User: The target is an ImmA/IrrE family metallo-endopeptidase from Phyllobacterium: MNIALAREMMVYAADLLKYRCPNDPPEIRVEPDLKCLGQIRWSWLRPPVITLRHWRDGNLKDQGVLVHELAHHVQRENGVDMTDNVSYQYDKTEVEAITAQCRWLQSKGENPRDQLSEASIFKMTGDREFAKMEWLDSQPIGARFNTRRISGDFALR

The starting design is a 65-residue minibinder: MKTEEEKRREKQRENLKIIKELIEKLAKEKPSKEKISALMYLVYENIDDSDNFAEALLLIRDRLF

Structure prediction before any mutation:
Amino acid sequence: MNIALAREMMVYAADLLKYRCPNDPPEIRVEPDLKCLGQIRWSWLRPPVITLRHWRDGNLKDQGVLVHELAHHVQRENGVDMTDNVSYQYDKTEVEAITAQCRWLQSKGENPRDQLSEASIFKMTGDREFAKMEWLDSQPIGARFNTRRISGDFALR
Amino acid sequence: MKTEEEKRREKQRENLKIIKELIEKLAKEKPSKEKISALMYLVYENIDDSDNFAEALLLIRDRLF
């Protein structure tokens, strides 16, 4: 893992989101059996650790996942309330992390939509997805936009 | 005469304008997380220009939270 690159990503996320940049990125590990693409964990007894399922040198999708988790590290170090991390509801901290991920990918010449999954954008329980479709269908914009829910893979678009 | 790329950019700019108007409507009413998530879905489905996509996300962050 290139520590200089991780520091660059952390600085980028902090500047973009208007937070004070922490002194150091957390420890980063690669665990192929991880059930998600990336996560950050911490406790009052142990420093934070970012775990990634993949790290392929030069791979921009992997970099996007890392900068997403680094945004959460920046949030935590700035006193943002992270106690709702296990929530199945979309919140400000996740919007910020996705924004940093998208802007990093864009800064590297990628269209962020090509490098994200539906799960990365819609971090919600399955039951609540129907409620958000119902609201969209009630808006006077449905004839102009694709509002149908897409299950699974973005490649199907 | 407009090129196909210019037509695409105009459509993306129009889509962004409509999404910005919806963000402003929601900002006046303290939207639920479900409505914010639905708006994120709308951005994802209908904004494919990278600059406009990221701009929409920042507006959601700044105006709805």

How does it sit on the target?

Reply: The binder has three helices, but the predictions give it no reliable position on the target. All structures and binding effects here are computed rather than measured.

User: Would you expect the binder edits Lys35Trp, Leu58Gln, Arg61Tyr and Phe65Tyr to help it engage the target?

Reply: No, predicted engagement is about the same. New aromatic side chains on helices 2 and 3 leave the pose unresolved, and the start remains the running best.

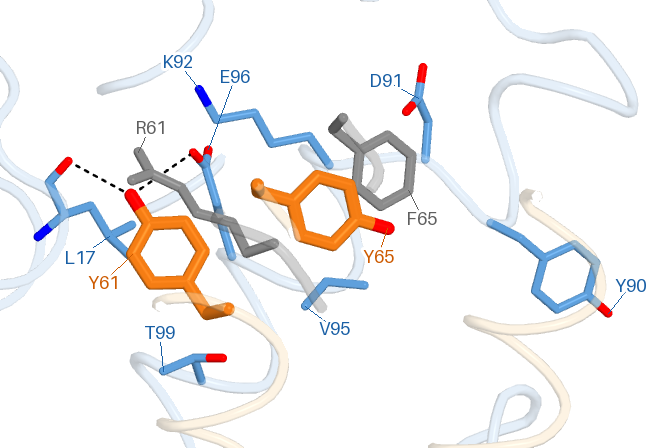
Binder edits Arg61Tyr and Phe65Tyr, with old side chains gray, new ones orange, and target residues including Asp91, Val95 and Thr99 blue. These views use one predicted model apiece and draw its polar contacts as dashes; some don't hold up in repeat predictions, and the text doesn't count them.

User: Any binding benefit from Glu34Arg with Leu57Ala?

Reply: None, the pair is a predicted liability and is dropped. Neither design docks convincingly, so contacts cannot explain why.

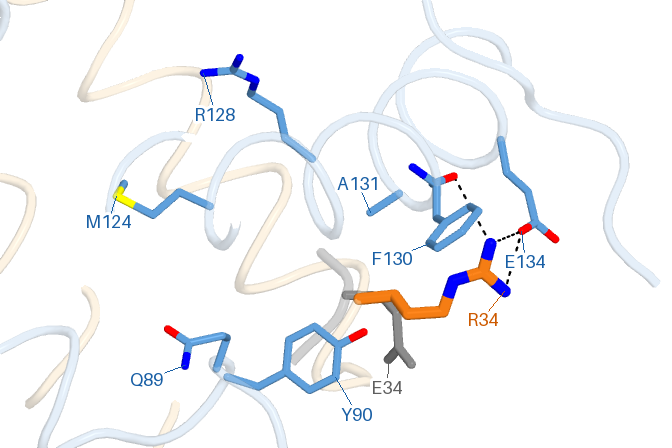
Glu34Arg with target Met124, Arg128 and Glu134.

User: Do Asn15Ser and Ile36Leu make this a weaker binder?

Reply: No, modelled binding is essentially unchanged. These conservative swaps leave the placement uncertain and are not kept.

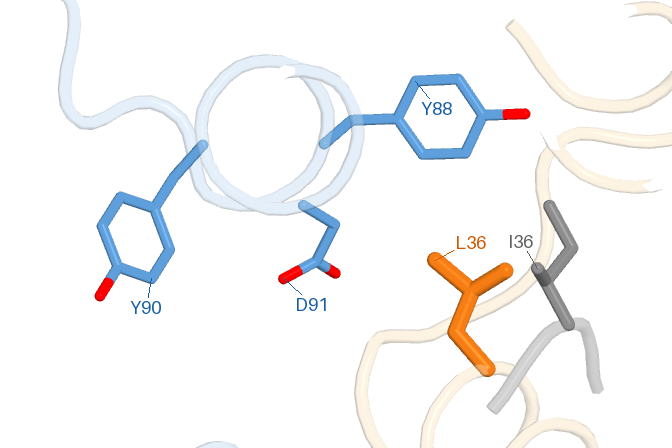
Ile36Leu with target Tyr88, Tyr90 and Asp91.

User: Would you expect Leu26Phe, Lys33Arg, Ala54Glu and Glu55Met to help?

Reply: No, predicted engagement hardly moves. Despite edits on every helix, this mutant finds no clear pose, so the start stays.

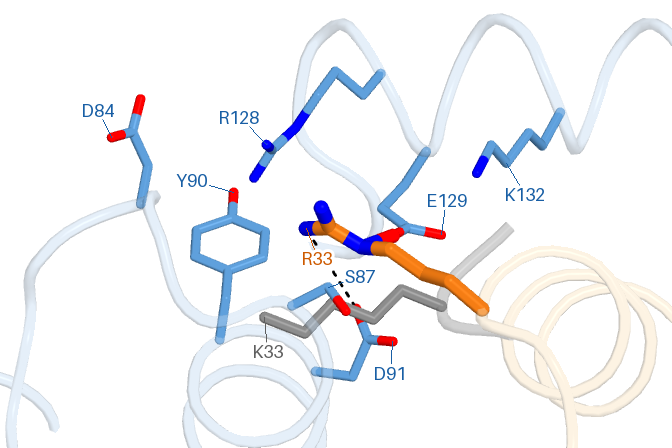
Lys33Arg with target Ser87, Asp91 and Arg128.

User: Any benefit from Ile18Val, Glu45Arg, Asp51Lys and Ala54Tyr?

Reply: Neither benefit nor harm is predicted. Two acidic residues turn basic without the binder settling anywhere, and nothing carries forward.

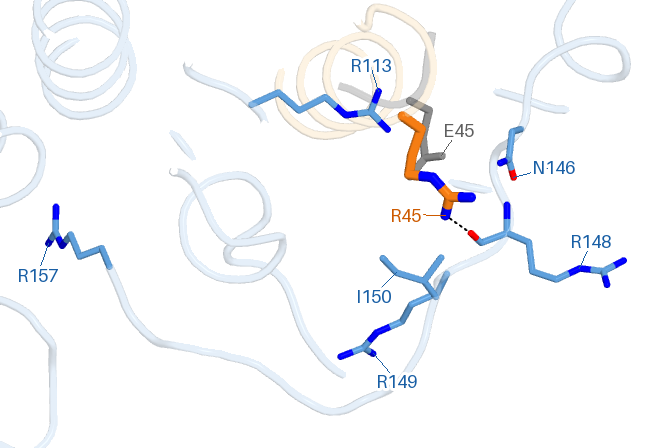
Glu45Arg with target Arg113, Arg148 and Ile150.

User: Do Lys33Arg and Asn46Phe weaken binding?

Reply: No, they are predicted to strengthen it, and a definite pose appears. On helix 2, binder Arg33 forms a salt bridge with target Asp91, hydrogen-bonds to the backbone of target Val86 and Ser87, and lies against target Tyr88. Arginine's broad charged group suits several partners at once, though target Arg128 puts a like charge nearby. Binder Phe46 meets the target's hydrophobic Phe145 and Ile150.

Lys33Arg brought no gain in an earlier combination, and neither edit is isolated here. Both enter the new running best.

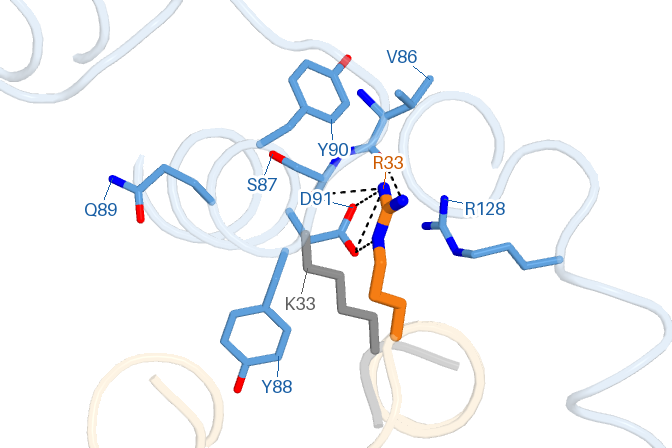
Lys33Arg with target Val86, Ser87, Tyr88 and Asp91.

User: Should Asn15Gly and Lys35Glu help engagement?

Reply: No, they are expected to hinder it. On helix 1, Gly15 loses the asparagine's contact with target Phe145, while binder Glu35 still rests against target Trp135. Contacts with target Arg144, Gln139 and Lys132 also disappear. Flexible glycine may loosen the helix, but the charge reversal could matter too. Both are dropped.

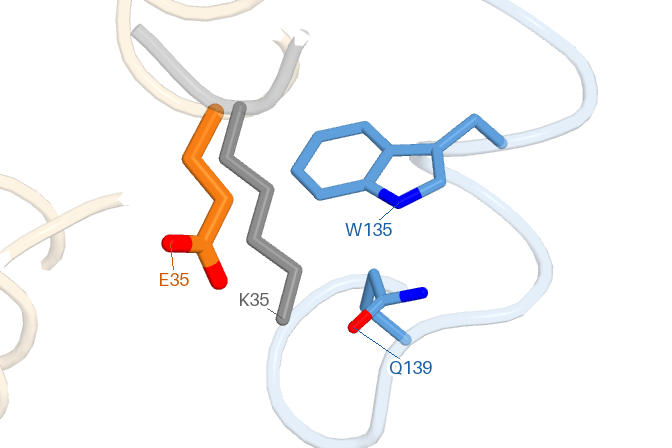
Lys35Glu with target Trp135 and Gln139.

User: Any benefit from Tyr41Phe with Leu58Glu?

Reply: Yes, a predicted benefit, making this mutant the running best. Binder Phe41, on helix 2, sheds a hydroxyl but keeps its aromatic partners, target Phe122 and Phe154. On helix 3, Glu58 retains leucine's contact with target Thr99 and adds a salt bridge to target Arg103. Together these may outweigh contacts lost elsewhere, with target Lys132 and Leu17.

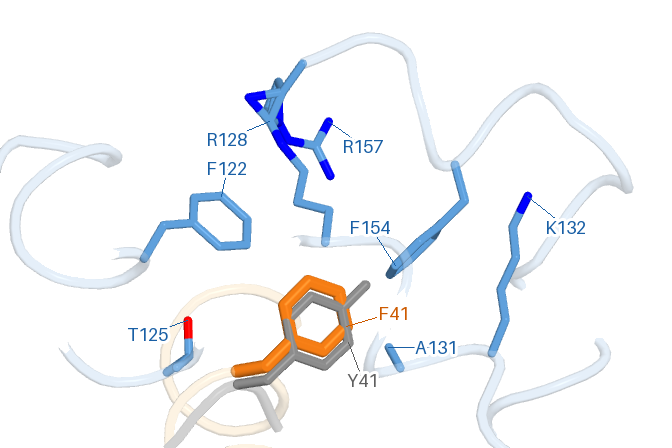
Tyr41Phe with target Phe122 and Phe154.

User: Do Asn15Glu and Glu58Thr make it a weaker binder?

Reply: Yes, weaker in the prediction, so neither stays. Binder Thr58 trades the salt bridge with target Arg103 for a hydrogen bond and leaves target Thr99, while binder Tyr44 stops packing against target Arg113. Binder Glu15 now reaches target Phe145 and binder Glu55 takes over the salt bridge, but apparently that does not compensate.

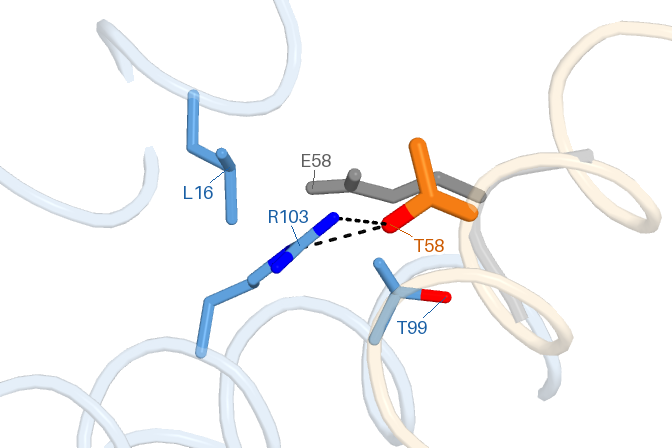
Glu58Thr with target Leu16, Thr99 and Arg103.

User: Would you expect Lys11Gly, Glu21Tyr, Phe53Val and Phe65Ser to help?

Reply: No, predicted engagement falls sharply, the pose becomes unreliable, and the mutant is discarded. Binder Lys11 and Glu21 have no lasting contacts in the running best. By contrast, binder Phe53 nestles against target Cys102, Pro112, Arg113 and Leu116, and the terminal Phe65 against target Tyr88, Asp91, Lys92 and Val95. Removing both rings is the likeliest cause.

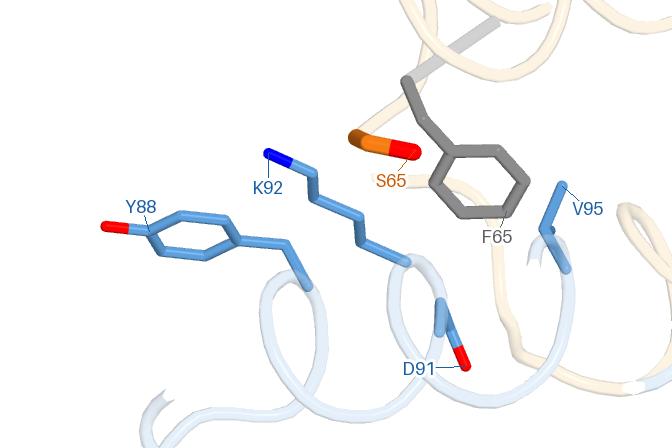
Phe65Ser with target Tyr88, Asp91, Lys92 and Val95.

User: Any benefit from Leu57Lys with Leu64Val?

Reply: None, they are a large predicted liability, leaving no dependable pose. Binder Leu57 touches target Cys102, whereas binder Leu64 has no consistent partner. Lysine may force a charge into a nonpolar contact, and valine suits helices less well than leucine. The running best stands.

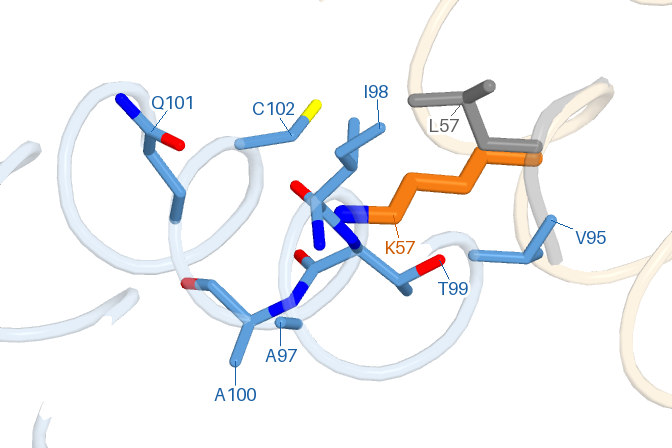
Leu57Lys laid onto the earlier design's pose, with target Ile98, Thr99 and Cys102.

User: Do Glu21Ile and Phe53Ile weaken binding?

Reply: Yes, modelled binding is weaker, and both are dropped. Binder Ile21 gains a contact with target Ile141, but binder Ile53 loses target Cys102 while keeping the ring's other partners. Binder Tyr44 again loses its packing against target Arg113. Isoleucine may be too small to replace phenylalanine here.

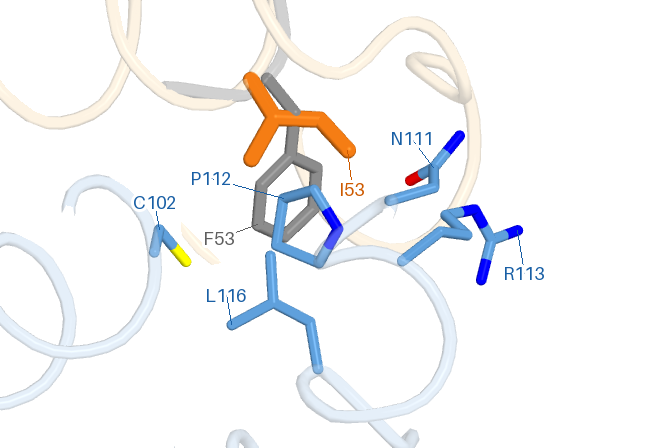
Phe53Ile with target Cys102, Pro112, Arg113 and Leu116.

User: Should Phe41Met and Phe53Leu help it engage?

Reply: No, they are predicted to hinder it. Binder Met41 only grazes target Phe122 and Ile150, losing target Phe154, and binder Leu53 no longer reaches target Leu116. Binder Tyr44 loses packing too. Both replacements are hydrophobic, which suggests that ring shape matters at one or both sites. The phenylalanines stay.

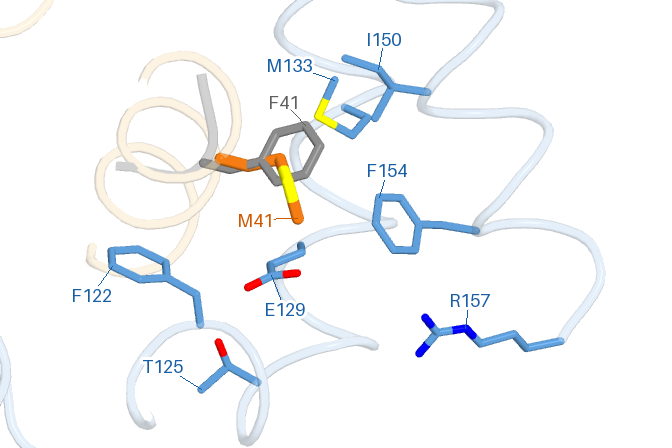
Phe41Met with target Phe122, Ile150 and Phe154.

User: Any benefit from Ser37Thr with Leu64Phe?

Reply: None, the pair is a computed liability and is not kept. Binder Thr37 gains contact with target Phe122 but loses serine's hydrogen bond to the backbone of target Met124. Binder Phe64 gains a backbone hydrogen bond to target Tyr88. Threonine's branch may fit poorly, but with further contacts gained elsewhere, the decline has no clear explanation.

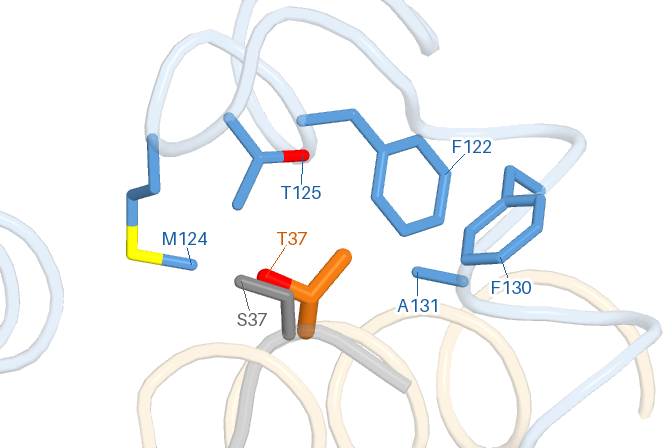
Ser37Thr with target Phe122, Met124 and Thr125.

User: Do Ala54Tyr and Ile60Trp make it a weaker binder?

Reply: Yes, far weaker by prediction, with no settled pose. In the running best, Ala54 sits against target Arg103 and binder Ile60 just brushes target Val95. Bulky rings may crowd the interface or disturb the binder's own fold. Neither carries forward.

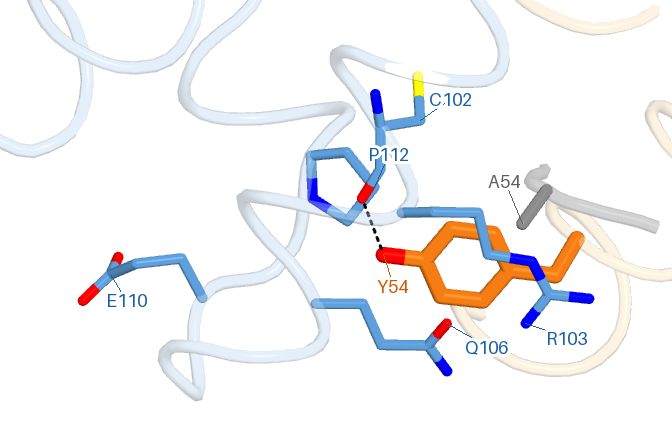
Ala54Tyr with target Cys102, Arg103 and Gln106.

User: Would you expect Lys11Gln, Met40Leu, Tyr44His and Phe46Met to help?

Reply: Yes, they are predicted to help, and this mutant becomes the running best. Binder Leu40 keeps target Val95 and exchanges target Ile98 and Met124 for Ile121 and Phe122. Binder His44 keeps its backbone hydrogen bond and packing with target Arg113, trading target Glu118 and Ile121 for Ser117 and Phe122. Binder position 46 moves from target Phe145 to Ile141, while binder Gln11 only skims target Arg144.

Elsewhere, binder Ser37 gains a hydrogen bond to target Lys132, and binder Phe41 reaches target Leu136. Helix 2 may sit better on this largely hydrophobic surface, though no single edit can take the credit.

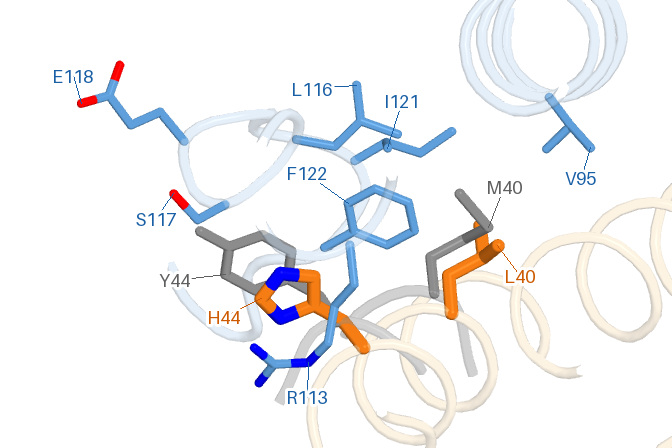
Tyr44His and Met40Leu with target Val95, Arg113, Ile121 and Phe122.

User: Any benefit from Ser37Ala with Ala38Val?

Reply: None, predicted binding drops steeply, and both are discarded. Without a hydroxyl, binder Ala37 loses the hydrogen bond to target Lys132 and touches target Thr125 instead. Binder Val38 contacts target Lys132 and Leu136 as well as Trp135, while binder Phe41 loses target Leu136 and binder Glu34 loses packing against target Arg128. The added bulk may wedge helix 2 away.

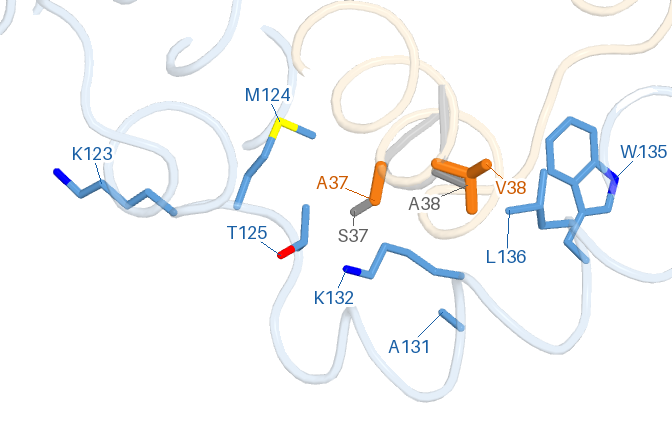
Ala38Val and Ser37Ala with target Thr125, Lys132, Trp135 and Leu136.

User: Do Ile47Val, Phe53Leu, Glu58Tyr and Arg61Ala weaken binding?

Reply: Yes, computed binding is much weaker and the placement becomes uncertain. The binder's loop residue Ile47 has little contact to lose. The other edits remove helix 3's Phe53 ring, its salt bridge from Glu58 to target Arg103, and Arg61's packing against target Glu96 and Thr99. Those losses probably add up, and the running best stands.

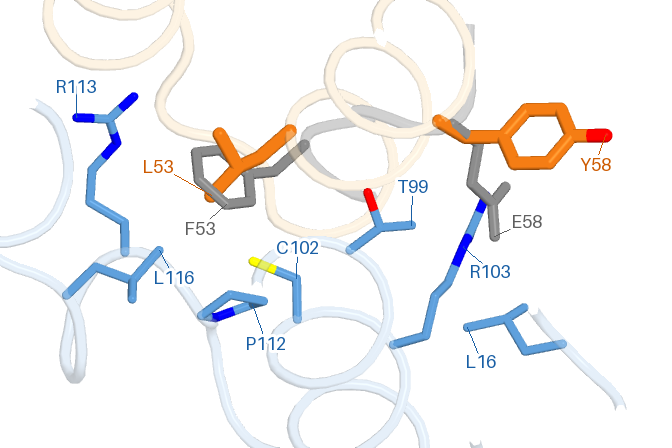
Phe53Leu and Glu58Tyr with target Thr99, Cys102, Arg103 and Pro112.

User: Should Lys35Glu and Met46Glu help engagement?

Reply: No, they are expected to hinder it, so neither is kept. Binder Glu35 adds a hydrogen bond to target Trp135, and binder Glu46 leaves target Ile141 for Phe145 and a salt bridge with target Arg148. However, binder Phe41 and His44 lose packing against target Leu136 and Arg113, respectively. The new polar bonds may not repay the cost of placing charges beside hydrophobic residues.

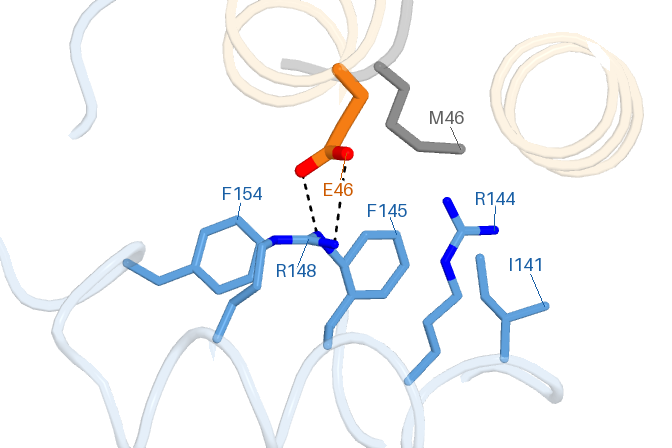
Met46Glu with target Ile141, Phe145 and Arg148.

User: Which design comes out best overall?

Reply: The one carrying Lys11Gln, Lys33Arg, Met40Leu, Tyr41Phe, Tyr44His, Asn46Met and Leu58Glu. It has a confidently modelled interface and far better predicted binding than the start.

Its sequence is: MKTEEEKRREQQRENLKIIKELIEKLAKEKPSREKISALLFLVHEMIDDSDNFAEALELIRDRLF

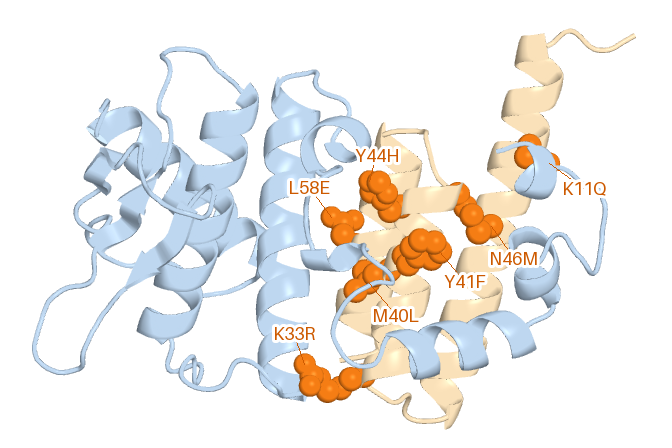
The whole final complex, with the target pale blue, the binder pale orange, and side chains that differ from the start as orange spheres.

User: What does this target want from a binder?

Reply: The predictions favor an interface carried by helices 2 and 3, with helix 1 supporting it around target Trp135 and Ile141. Because the edits come in groups, individual preferences are inferences.

On the binder's helix 2, they favor arginine at 33 for target Asp91 and the nearby backbone, a small hydrogen-bonding serine at 37, and a compact alanine at 38 against target Trp135. Binder Leu40, Phe41, Leu42 and Met46 cover the hydrophobic surface around target Phe122, Leu136, Ile141 and Phe145, with binder His44 beside target Arg113.

Along helix 3 and the tail, they favor phenylalanines at 53 and 65, a small residue at 54, leucine at 57 against target Cys102, and glutamate at 58 for target Arg103.

They disfavor replacing the binder's rings at 41, 53 and 65 with nonaromatic side chains, adding bulk at 37, 38, 54 or 60, and introducing lysine at 57 or glutamate at 35 or 46, even where new contacts appear.